# Designing an antibody Fv against a KEOPS complex Pcc1-like subunit

Target, the KEOPS complex Pcc1-like subunit from Candidatus Verstraetearchaeota: MIIMEFPIKSKLIINIDDPILADNIYRILIPEVKTTKSSKISIVKNNDNNVILYIEAKTIPGLRAILNSYLRWINSCLDVFSLKEKCLQNK

Starting Fv, numbered sequentially along each chain: VH: QVQLQQWGAGLLKPSETLSLTCAVYGGSGIYIIDSWIRQPPGKGLEWIGEIFNGRLPEYNPSLKSRVTISVDTSKNQFSLKLSSVTAADTAVYYCARTDSDDDGGRDTNWGQGTLVTVSS VL: DVVMTQSPLSLPVTPGEPASISCRSSQSLLDNAGNNRLDWYLQKPGQSPQLLIYLASNRASGVPDRFSGSGSGTDFTLKISRVEAEDVGVYYCMQDLYYPSTFGQGTKVEIK

Predicted complex (target, then binder):
């Protein structure tokens, strides 16, 4: 049995005021649990407004790259939903 | 200019332990992976295992019970031991080092190879 | 284990012409940061393998710009824009995302 060891562990809590938006972001970001040679990620939603990312990595640069990738993805999701909200308001 | 030089016994009898050493000259990466790879004559490459920053070893499950990779940081050397060899372990054995830094730059260099023959 | 499949296995080339080698993995090689953990190696006759391309598309130090890598997920390609006589040898792709790291079968490139 091989036991993967990831010395750097982090928890990112993203609180989103709109619970519908929080759920949409969670569903877009839901991964299968993914453990690779260099990292492990899991994503959970612990209430209507919180999306939590658990990230484990071997190196700080690896953690940084994963965080940056997910934050860019989340930002893109927020931009899409913001545009939809503006369109609905302008009817 | 990272260079790797490897040595060890090239002729073994069945049940003996293969022991190879690799010395690394040059390099200054923050993150270091030291690996062993083998190539049976006329065949492809098989990853044996690696050790991250001298501390976190991982081995191919096909060899797991017989393999140990060790590091001597004072000499900038790492070694392979493969116990209980059979004719199926006859191959050219390579050491390799991957150096990486904070910029994502990566460099991998291989040793010259050592033919290990296990007599039948 | 992730299976790496190369095509073609033998590639006779004329010097000065382009060449292309395909590598397909049995699983996506996209890591948690969005990088494709696929490397290309060249083993020239009688030599140890040498790194050509890392993370699918980055040339290793000292590798001529006639070599390029592309692809994402499960499908990857190594291209040589103009083959030179020194480019002969066996080309291997390798996945570096999951343990154990695994190699393709190799593509032998020779001058016809």
């Amino acid at each position: 049995m091989i036991i993967m060891e990831f010395p750097i562990k982090s928890k990112l809590i993203i609180n989103i005021d709109d619970p519908i938006l929080a759920d949409n972001i969670y569903r877009i970001l839901i991964p299968e649990v993914k453990t690779t040679k260099s990292s492990k990620i899991s994503i959970v939603k612990n209430n209507d407004n919180n999306v939590i990312l658990y990230i484990e990595a071997k190196t700080i640069p690896g953690l940084r790259a994963i965080l940056n990738s997910y934050l860019r993805w989340i930002n893109s999701c927020l931009d899409v939903f913001s545009l939809k909200e503006k369109c609905l308001q302008n009817k | 200019q990272v260079q790797l030089q490897q040595w060890g016994a090239g002729l073994l009898k069945p049940s003996e332990t293969l022991s190879l050493t690799c010395a690394v000259y040059g390099g200054s990466g923050i993150y270091i992976i030291d690996s062993w790879i083998r190539q049976p004559p006329g065949k492809g490459l098989e990853w044996i295992g690696e050790i991250f920053n001298g501390r976190l070893p991982e081995y191919n499950p096909s060899l797991k019970s017989r393999v140990t990779i060790s590091v001597d940081t004072s000499k900038n050397q790492f070694s392979l031991k493969l116990s209980s060899v059979t004719a199926a372990d006859t191959a050219v054995y390579y050491c390799a080092r991957t150096d990486s830094d904070d910029d994502g730059g990566r460099d991998t260099n291989w040793g010259q190879g050592t033919l290990v023959t296990v007599s039948s | 284990d992730v299976v790496m499949t190369q095509s073609p296995l033998s590639l006779p080339v004329t010097p000065g012409e382009p060449a292309s080698i395909s590598c397909r993995s049995s699983q996506s090689l996209l890591d948690n940061a969005g990088n494709n953990r696929l490397d290309w190696y060249l083993q020239k006759p009688g030599q140890s393998p040498q790194l050509l391309i890392y993370l699918a598309s980055n040339r290793a130090s000292g590798v001529p710009d006639r070599f390029s890598g592309s692809g994402s997920g499960t499908d990857f390609t190594l291209k040589i824009s103009r083959v030179e006589a020194e480019d002969v040898g066996v080309y291997y792709c390798m996945q570096d995302l999951y343990y154990p790291s695994t190699f393709g079968q190799g593509t032998k490139v020779e001058i016809k």

All structures were computed, and each effect reflects the rating of a predicted interface rather than a measurement.

## 1. Light N32F

Light N32F was predicted to be harmless. In CDR-L1, the asparagine had hydrogen-bonded to target S39 and touched I41 and I66. Phenylalanine gave up that bond but also reached target K34, A65, S69, Y70 and W73. Wider packing may have just offset the polar losses, which included light L30's backbone bond to target K34. The starting design remained the current lead.

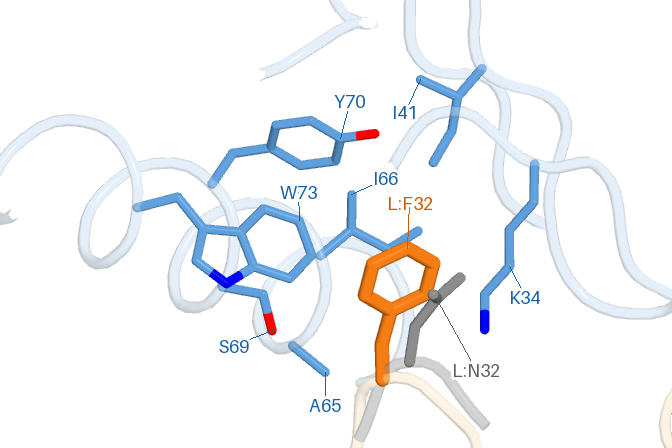
Light N32F overlaid near target I66, Y70 and W73, with the old side chain gray, the new one orange and target residues blue. Throughout, dashed lines are the polar contacts of just the one model drawn; the text goes by what most predictions agree on, which may be fewer bonds.

## 2. Heavy G29F + heavy L56F + light N32F

This combination left the modelled interface about level and was not kept. Light F32 again lay against the largely helical patch around target Y70. In CDR-H2, heavy F56 added target P7 to the leucine's contact with E5, while heavy 29 made no steady contact either way. More contacts did not add up to a gain.

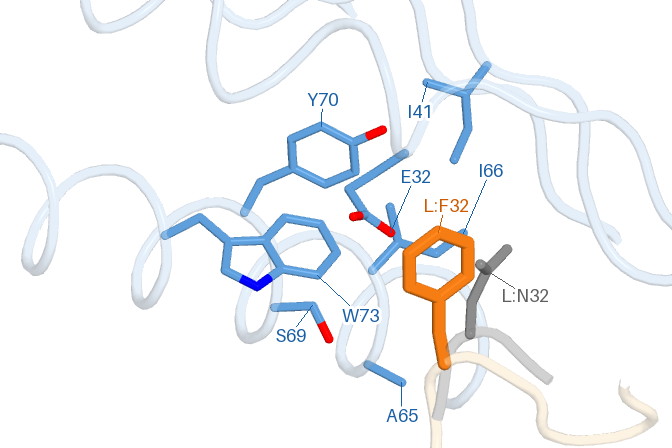
Light N32F overlaid beside target I41, I66, Y70 and W73.

## 3. Light A33Y

With light A33Y, the modelled interface deteriorated sharply. The alanine had nestled against helical target residues A65 and I66, and the variant could not be placed reliably. Probably there was no room for a ring.

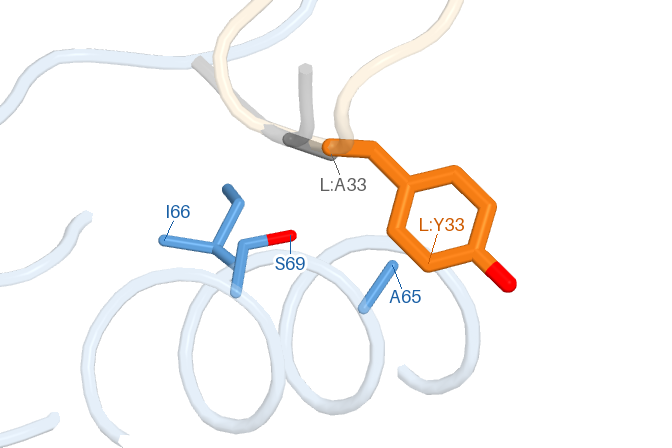
Light A33Y near target A65, I66 and S69.

## 4. Heavy P57I + light N32Y

Heavy P57I + light N32Y was predicted to bind more tightly and became the current lead. Light Y32 covered much the same patch as phenylalanine had, adding hydrogen bonds to target Y70 and the E32 backbone, plus a backbone bond to S69. Heavy I57 packed against target I2 and M4, where proline had made no steady contact, and neighbouring heavy R55 paired backbones with target I3. Either substitution could have supplied the gain.

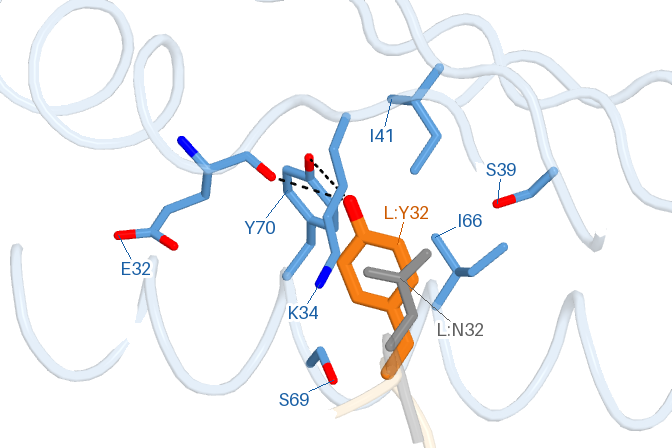
Light N32Y overlaid among target E32, I66, S69 and Y70.

## 5. Heavy F52L

Heavy F52L was predicted to be very harmful. The CDR-H2 phenylalanine had rested on target loop residues K58 and T59, and with leucine no dependable binding pose emerged. A smaller, branched side chain apparently could not replace the flat ring.

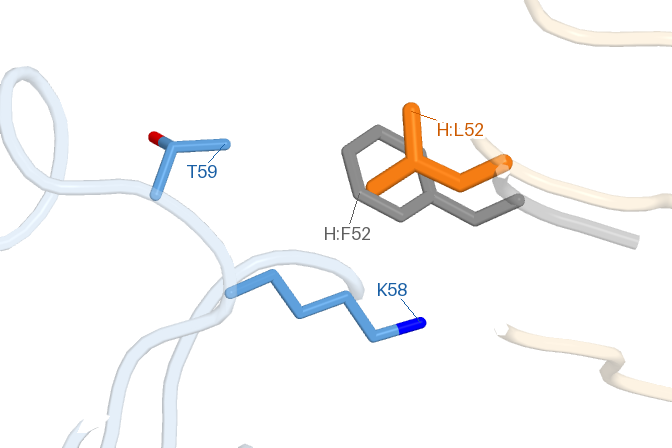
Heavy F52L beside target K58 and T59.

## 6. Heavy Y31G + light Y98L

This design was predicted to bind far more weakly. Heavy Y31 in CDR-H1 had packed against target T59, and light Y98 in CDR-L3 against target T35 and T36. Without both rings the pose became uncertain, leaving it unclear which mattered more.

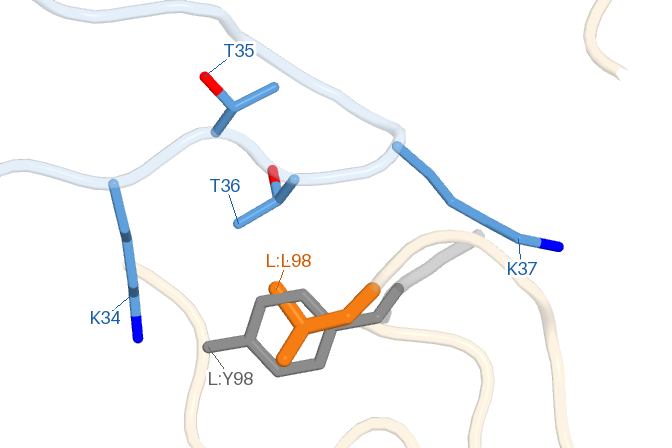
Light Y98L along the target loop from K34 to K37.

## 7. Light Y99S

The modelled interface improved with light Y99S, which joined the current lead. This CDR-L3 tyrosine had packed against target K37 and hydrogen-bonded to K58, whereas serine only grazed K37. Heavy E58 came into contact with target K37, but light D96 lost its salt bridge to it. The contacts did not explain the gain, though relief of crowding was one possibility.

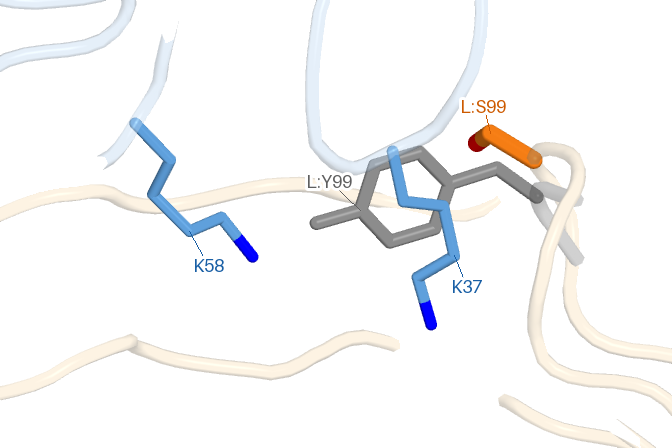
Light Y99S near target K37 and K58.

## 8. Heavy I33T + heavy F52W + light R37K

Together, these substitutions were predicted to be helpful, and all were carried forward. The larger ring of heavy W52 kept target K58 and exchanged T59 for P7. Heavy 33 still made no steady contact, and light K37 merely brushed target S38. Elsewhere, light D96 regained its salt bridge to target K37, heavy E50 packed against that lysine, and heavy D102 reached target P61. No single substitution could be credited.

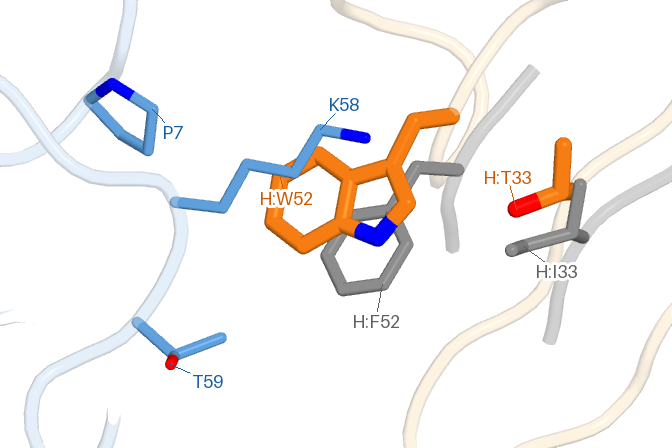
Heavy F52W + heavy I33T with target P7, K58 and T59.

## 9. Heavy G105R + heavy R106S + light L97Y

Predicted binding hardly moved with this design, so the current lead stood. Neither CDR-H3 position touched the target steadily, before or after. Light Y97 preserved the leucine's packing on target T36 and backbone pairing with K37, and added packing and a hydrogen bond to K34. Lost hydrogen bonds from light L30 and Y32 may have cancelled that benefit.

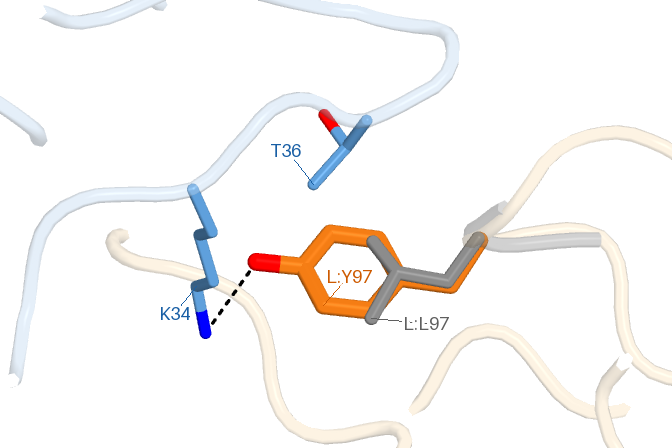
Light L97Y beside target K34 and T36.

## 10. Light Y32F + light L97D

Light Y32F + light L97D made the modelled interface deteriorate severely. Without the hydroxyl, light F32 lost the hydrogen bonds to target E32 and Y70. Light D97 kept the leucine's contacts but put a charge against target T36, and light Y98 slipped off T35 and T36. Either the missing bonds or the new charge could have been responsible.

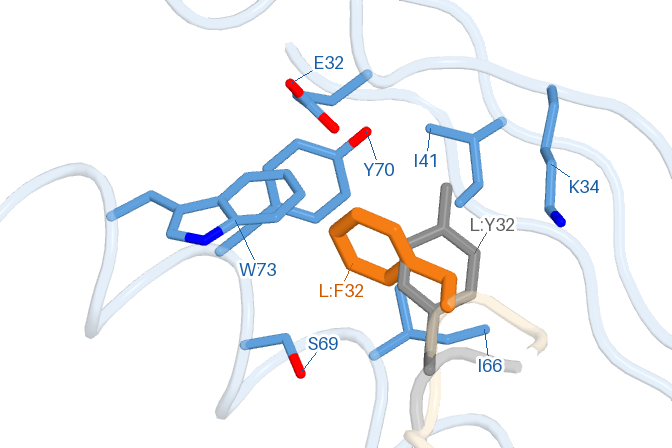
Light Y32F among target E32, I66, Y70 and W73.

## 11. Heavy Y31F + heavy L56R + light Y32H

Much weaker binding was predicted for this combination. The smaller, more polar light H32 touched only target I41, I66 and Y70, with none of the tyrosine's hydrogen bonds. Heavy R56 traded leucine's packing on target M4 and K58 for a bond to the M4 backbone, while heavy F31 kept target T59. The shrunken light 32 contact was a plausible, though untested, cause.

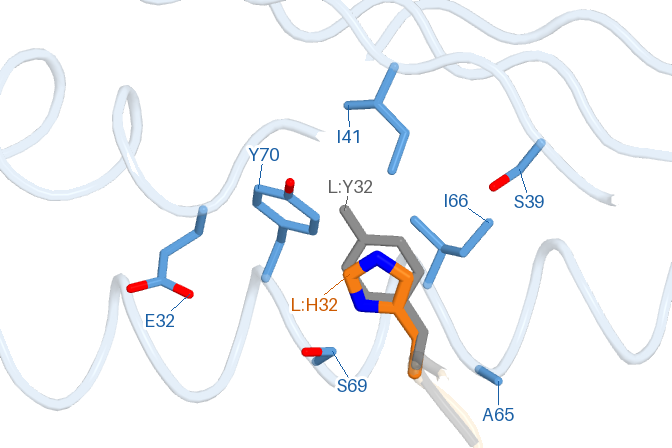
Light Y32H near target I41, I66 and Y70.

## 12. Heavy E50Q + heavy D102F

This pair was predicted to be strongly harmful. Neutral heavy Q50 reduced the CDR-H2 salt bridge with target K37 to a hydrogen bond, and heavy F102 lost the aspartate's contact with target P61. Heavy E58 formed a replacement bridge to the lysine without rescuing the design, hinting that the placement of the charge mattered, although the effects were not separated.

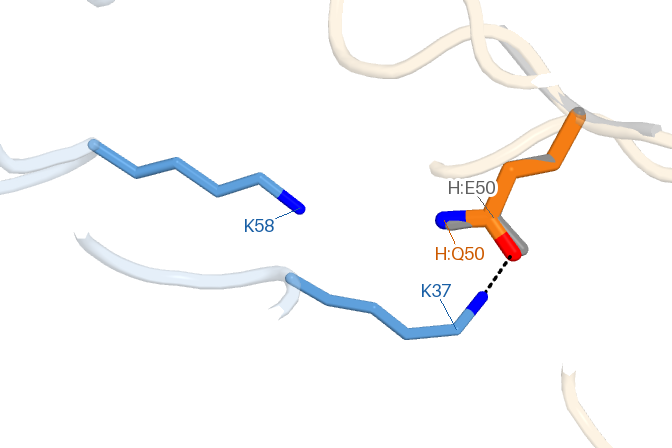
Heavy E50Q facing target K37 and K58.

## 13. Heavy W52Y

The modelled interface deteriorated with heavy W52Y. Tyrosine held target K58 but not P7, and packing from heavy E50 and light S99 on target K37, and heavy D102 on P61, also disappeared. Its hydroxyl may have suited this spot poorly.

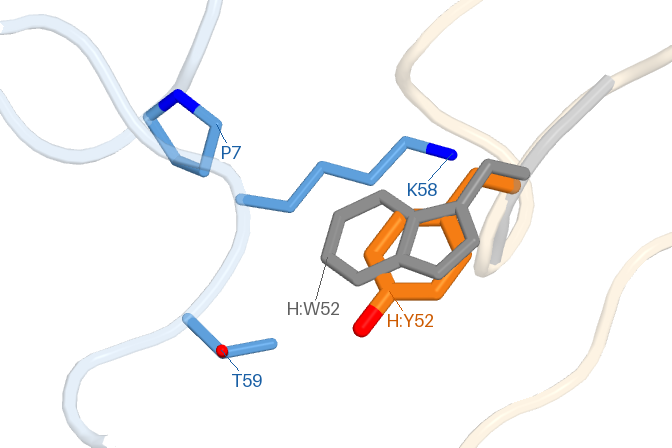
Heavy W52Y near target P7, K58 and T59.

## 14. Heavy Y31L + heavy W52F + heavy D102G

These three substitutions were predicted to weaken binding greatly. Heavy L31 still touched target T59, but without an aromatic face. Heavy F52 kept target K58 and lost P7, and heavy G102 no longer reached target P61. Each side chain had shrunk, so the cost could have come from any of them.

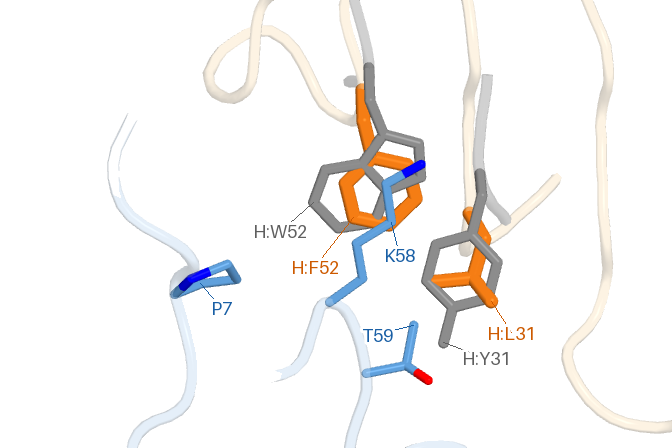
Heavy W52F + heavy Y31L with target P7, K58 and T59.

## 15. Heavy W52F

Alone, heavy W52F was predicted to be harmless, and the current lead kept its tryptophan. Phenylalanine packed against target K58 and T59, while heavy I57 paired backbones with target I3. It shed the same contacts as tyrosine had, so those losses alone could not explain design 13. The result also pointed toward heavy Y31L or D102G in design 14, and suggested that tryptophan was not the sole source of the gain in design 8.

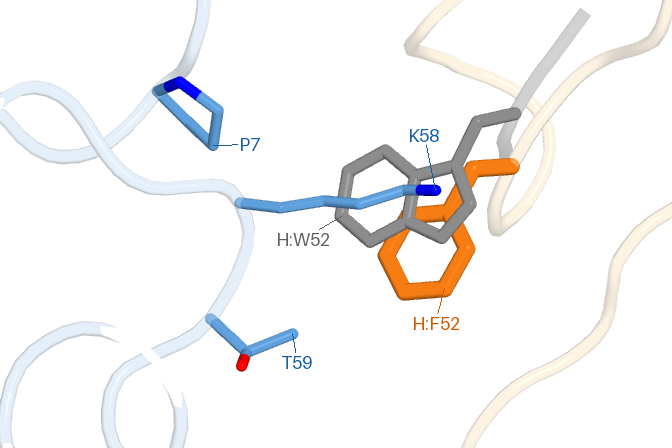
Heavy W52F beside target P7, K58 and T59.

## 16. Heavy W52F + light Y32F + light L97D

Here the modelled interface deteriorated steeply. Heavy F52 again lay on target K58 and T59, but light F32 made no hydrogen bonds and lost target I41 and I66, among others. A new salt bridge from light D97 to target K34 did not compensate. Since heavy W52F was tolerated alone, the light pair was the likely cause, as in design 10.

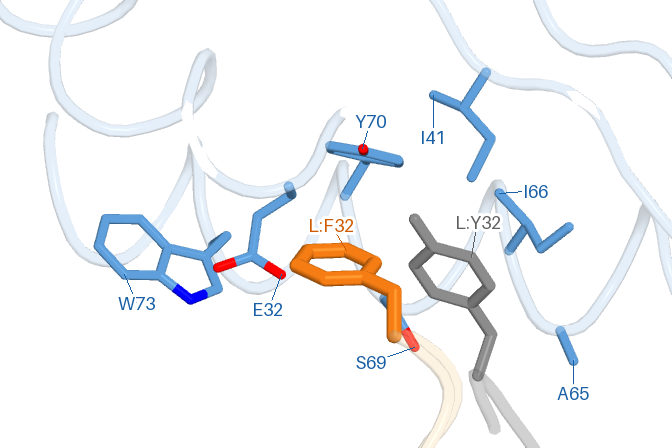
Light Y32F near target E32, S69, Y70 and W73.

## 17. Heavy W52D

Heavy W52D was predicted to bind much more weakly. Aspartate formed a salt bridge with target K58 but gave up P7. Taken with the leucine result, this suggested that the site needed a broad ring more than a complementary charge.

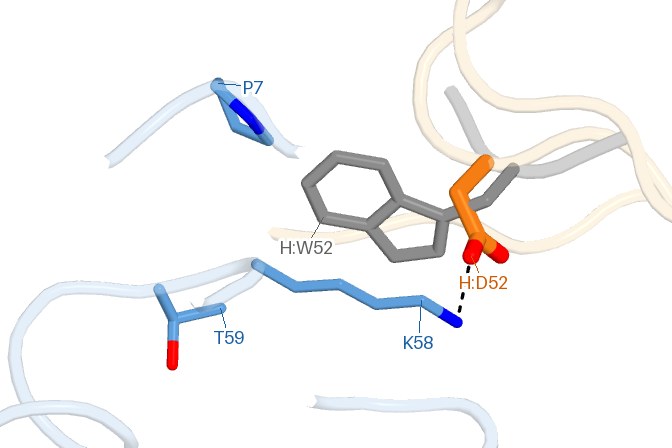
Heavy W52D with target P7, K58 and T59.

## 18. Heavy G105R

Heavy G105R left the modelled interface essentially unchanged and was not adopted. Neither glycine nor arginine at this CDR-H3 position touched the target steadily, consistent with design 9.

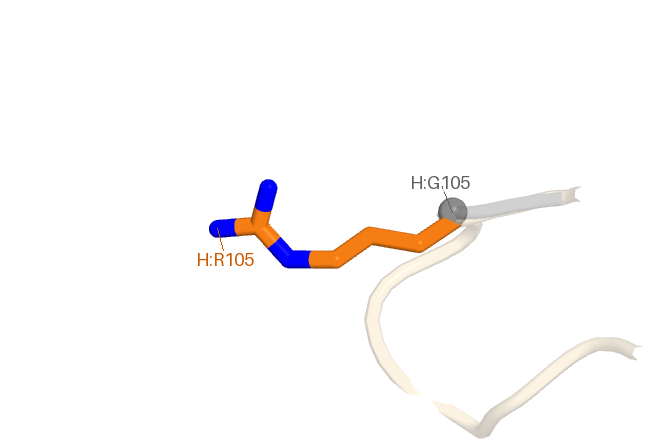
Heavy G105R, with no target residue close enough to be drawn.

## What the predictions favored

Design 8 was the best overall, carrying heavy I33T + F52W + P57I and light N32Y + R37K + Y99S. It was predicted to bind far more tightly than the starting Fv, although its modelled interface was only moderately confident.

Final sequence: VH: QVQLQQWGAGLLKPSETLSLTCAVYGGSGIYITDSWIRQPPGKGLEWIGEIWNGRLIEYNPSLKSRVTISVDTSKNQFSLKLSSVTAADTAVYYCARTDSDDDGGRDTNWGQGTLVTVSS VL: DVVMTQSPLSLPVTPGEPASISCRSSQSLLDYAGNNKLDWYLQKPGQSPQLLIYLASNRASGVPDRFSGSGSGTDFTLKISRVEAEDVGVYYCMQDLYSPSTFGQGTKVEIK

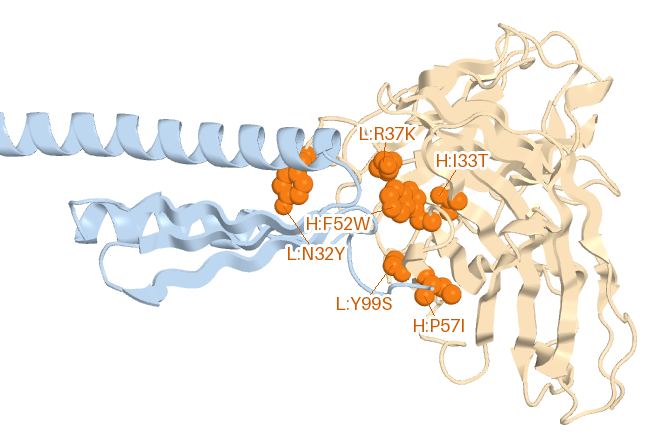
The final complex, with the target pale blue, the binder pale orange and side chains that differ from the start as orange spheres.

Against target I66, Y70 and W73, the predictions favored tyrosine at light 32, combining packing with hydrogen bonds, and a small neighbour at light 33. Around target K37, they favored acidic heavy E50 and light D96, backbone pairing from light 97, and serine over tyrosine at light 99. Target K58 was best met by tryptophan or phenylalanine at heavy 52. The best design also placed hydrophobic heavy L56 and I57 on the target's N-terminal segment, heavy Y31 on target T59 and light Y98 on target T35 and T36, although none of these was tested alone.

The clearest things to avoid were tyrosine at light 33 and leucine, aspartate or, less severely, tyrosine at heavy 52. Removing the tyrosines at heavy 31, light 32 or light 98, or the acids at heavy 50 or 102, was disfavored in every combination tried, as was aspartate at light 97. New salt bridges did not rescue designs that had lost aromatic packing.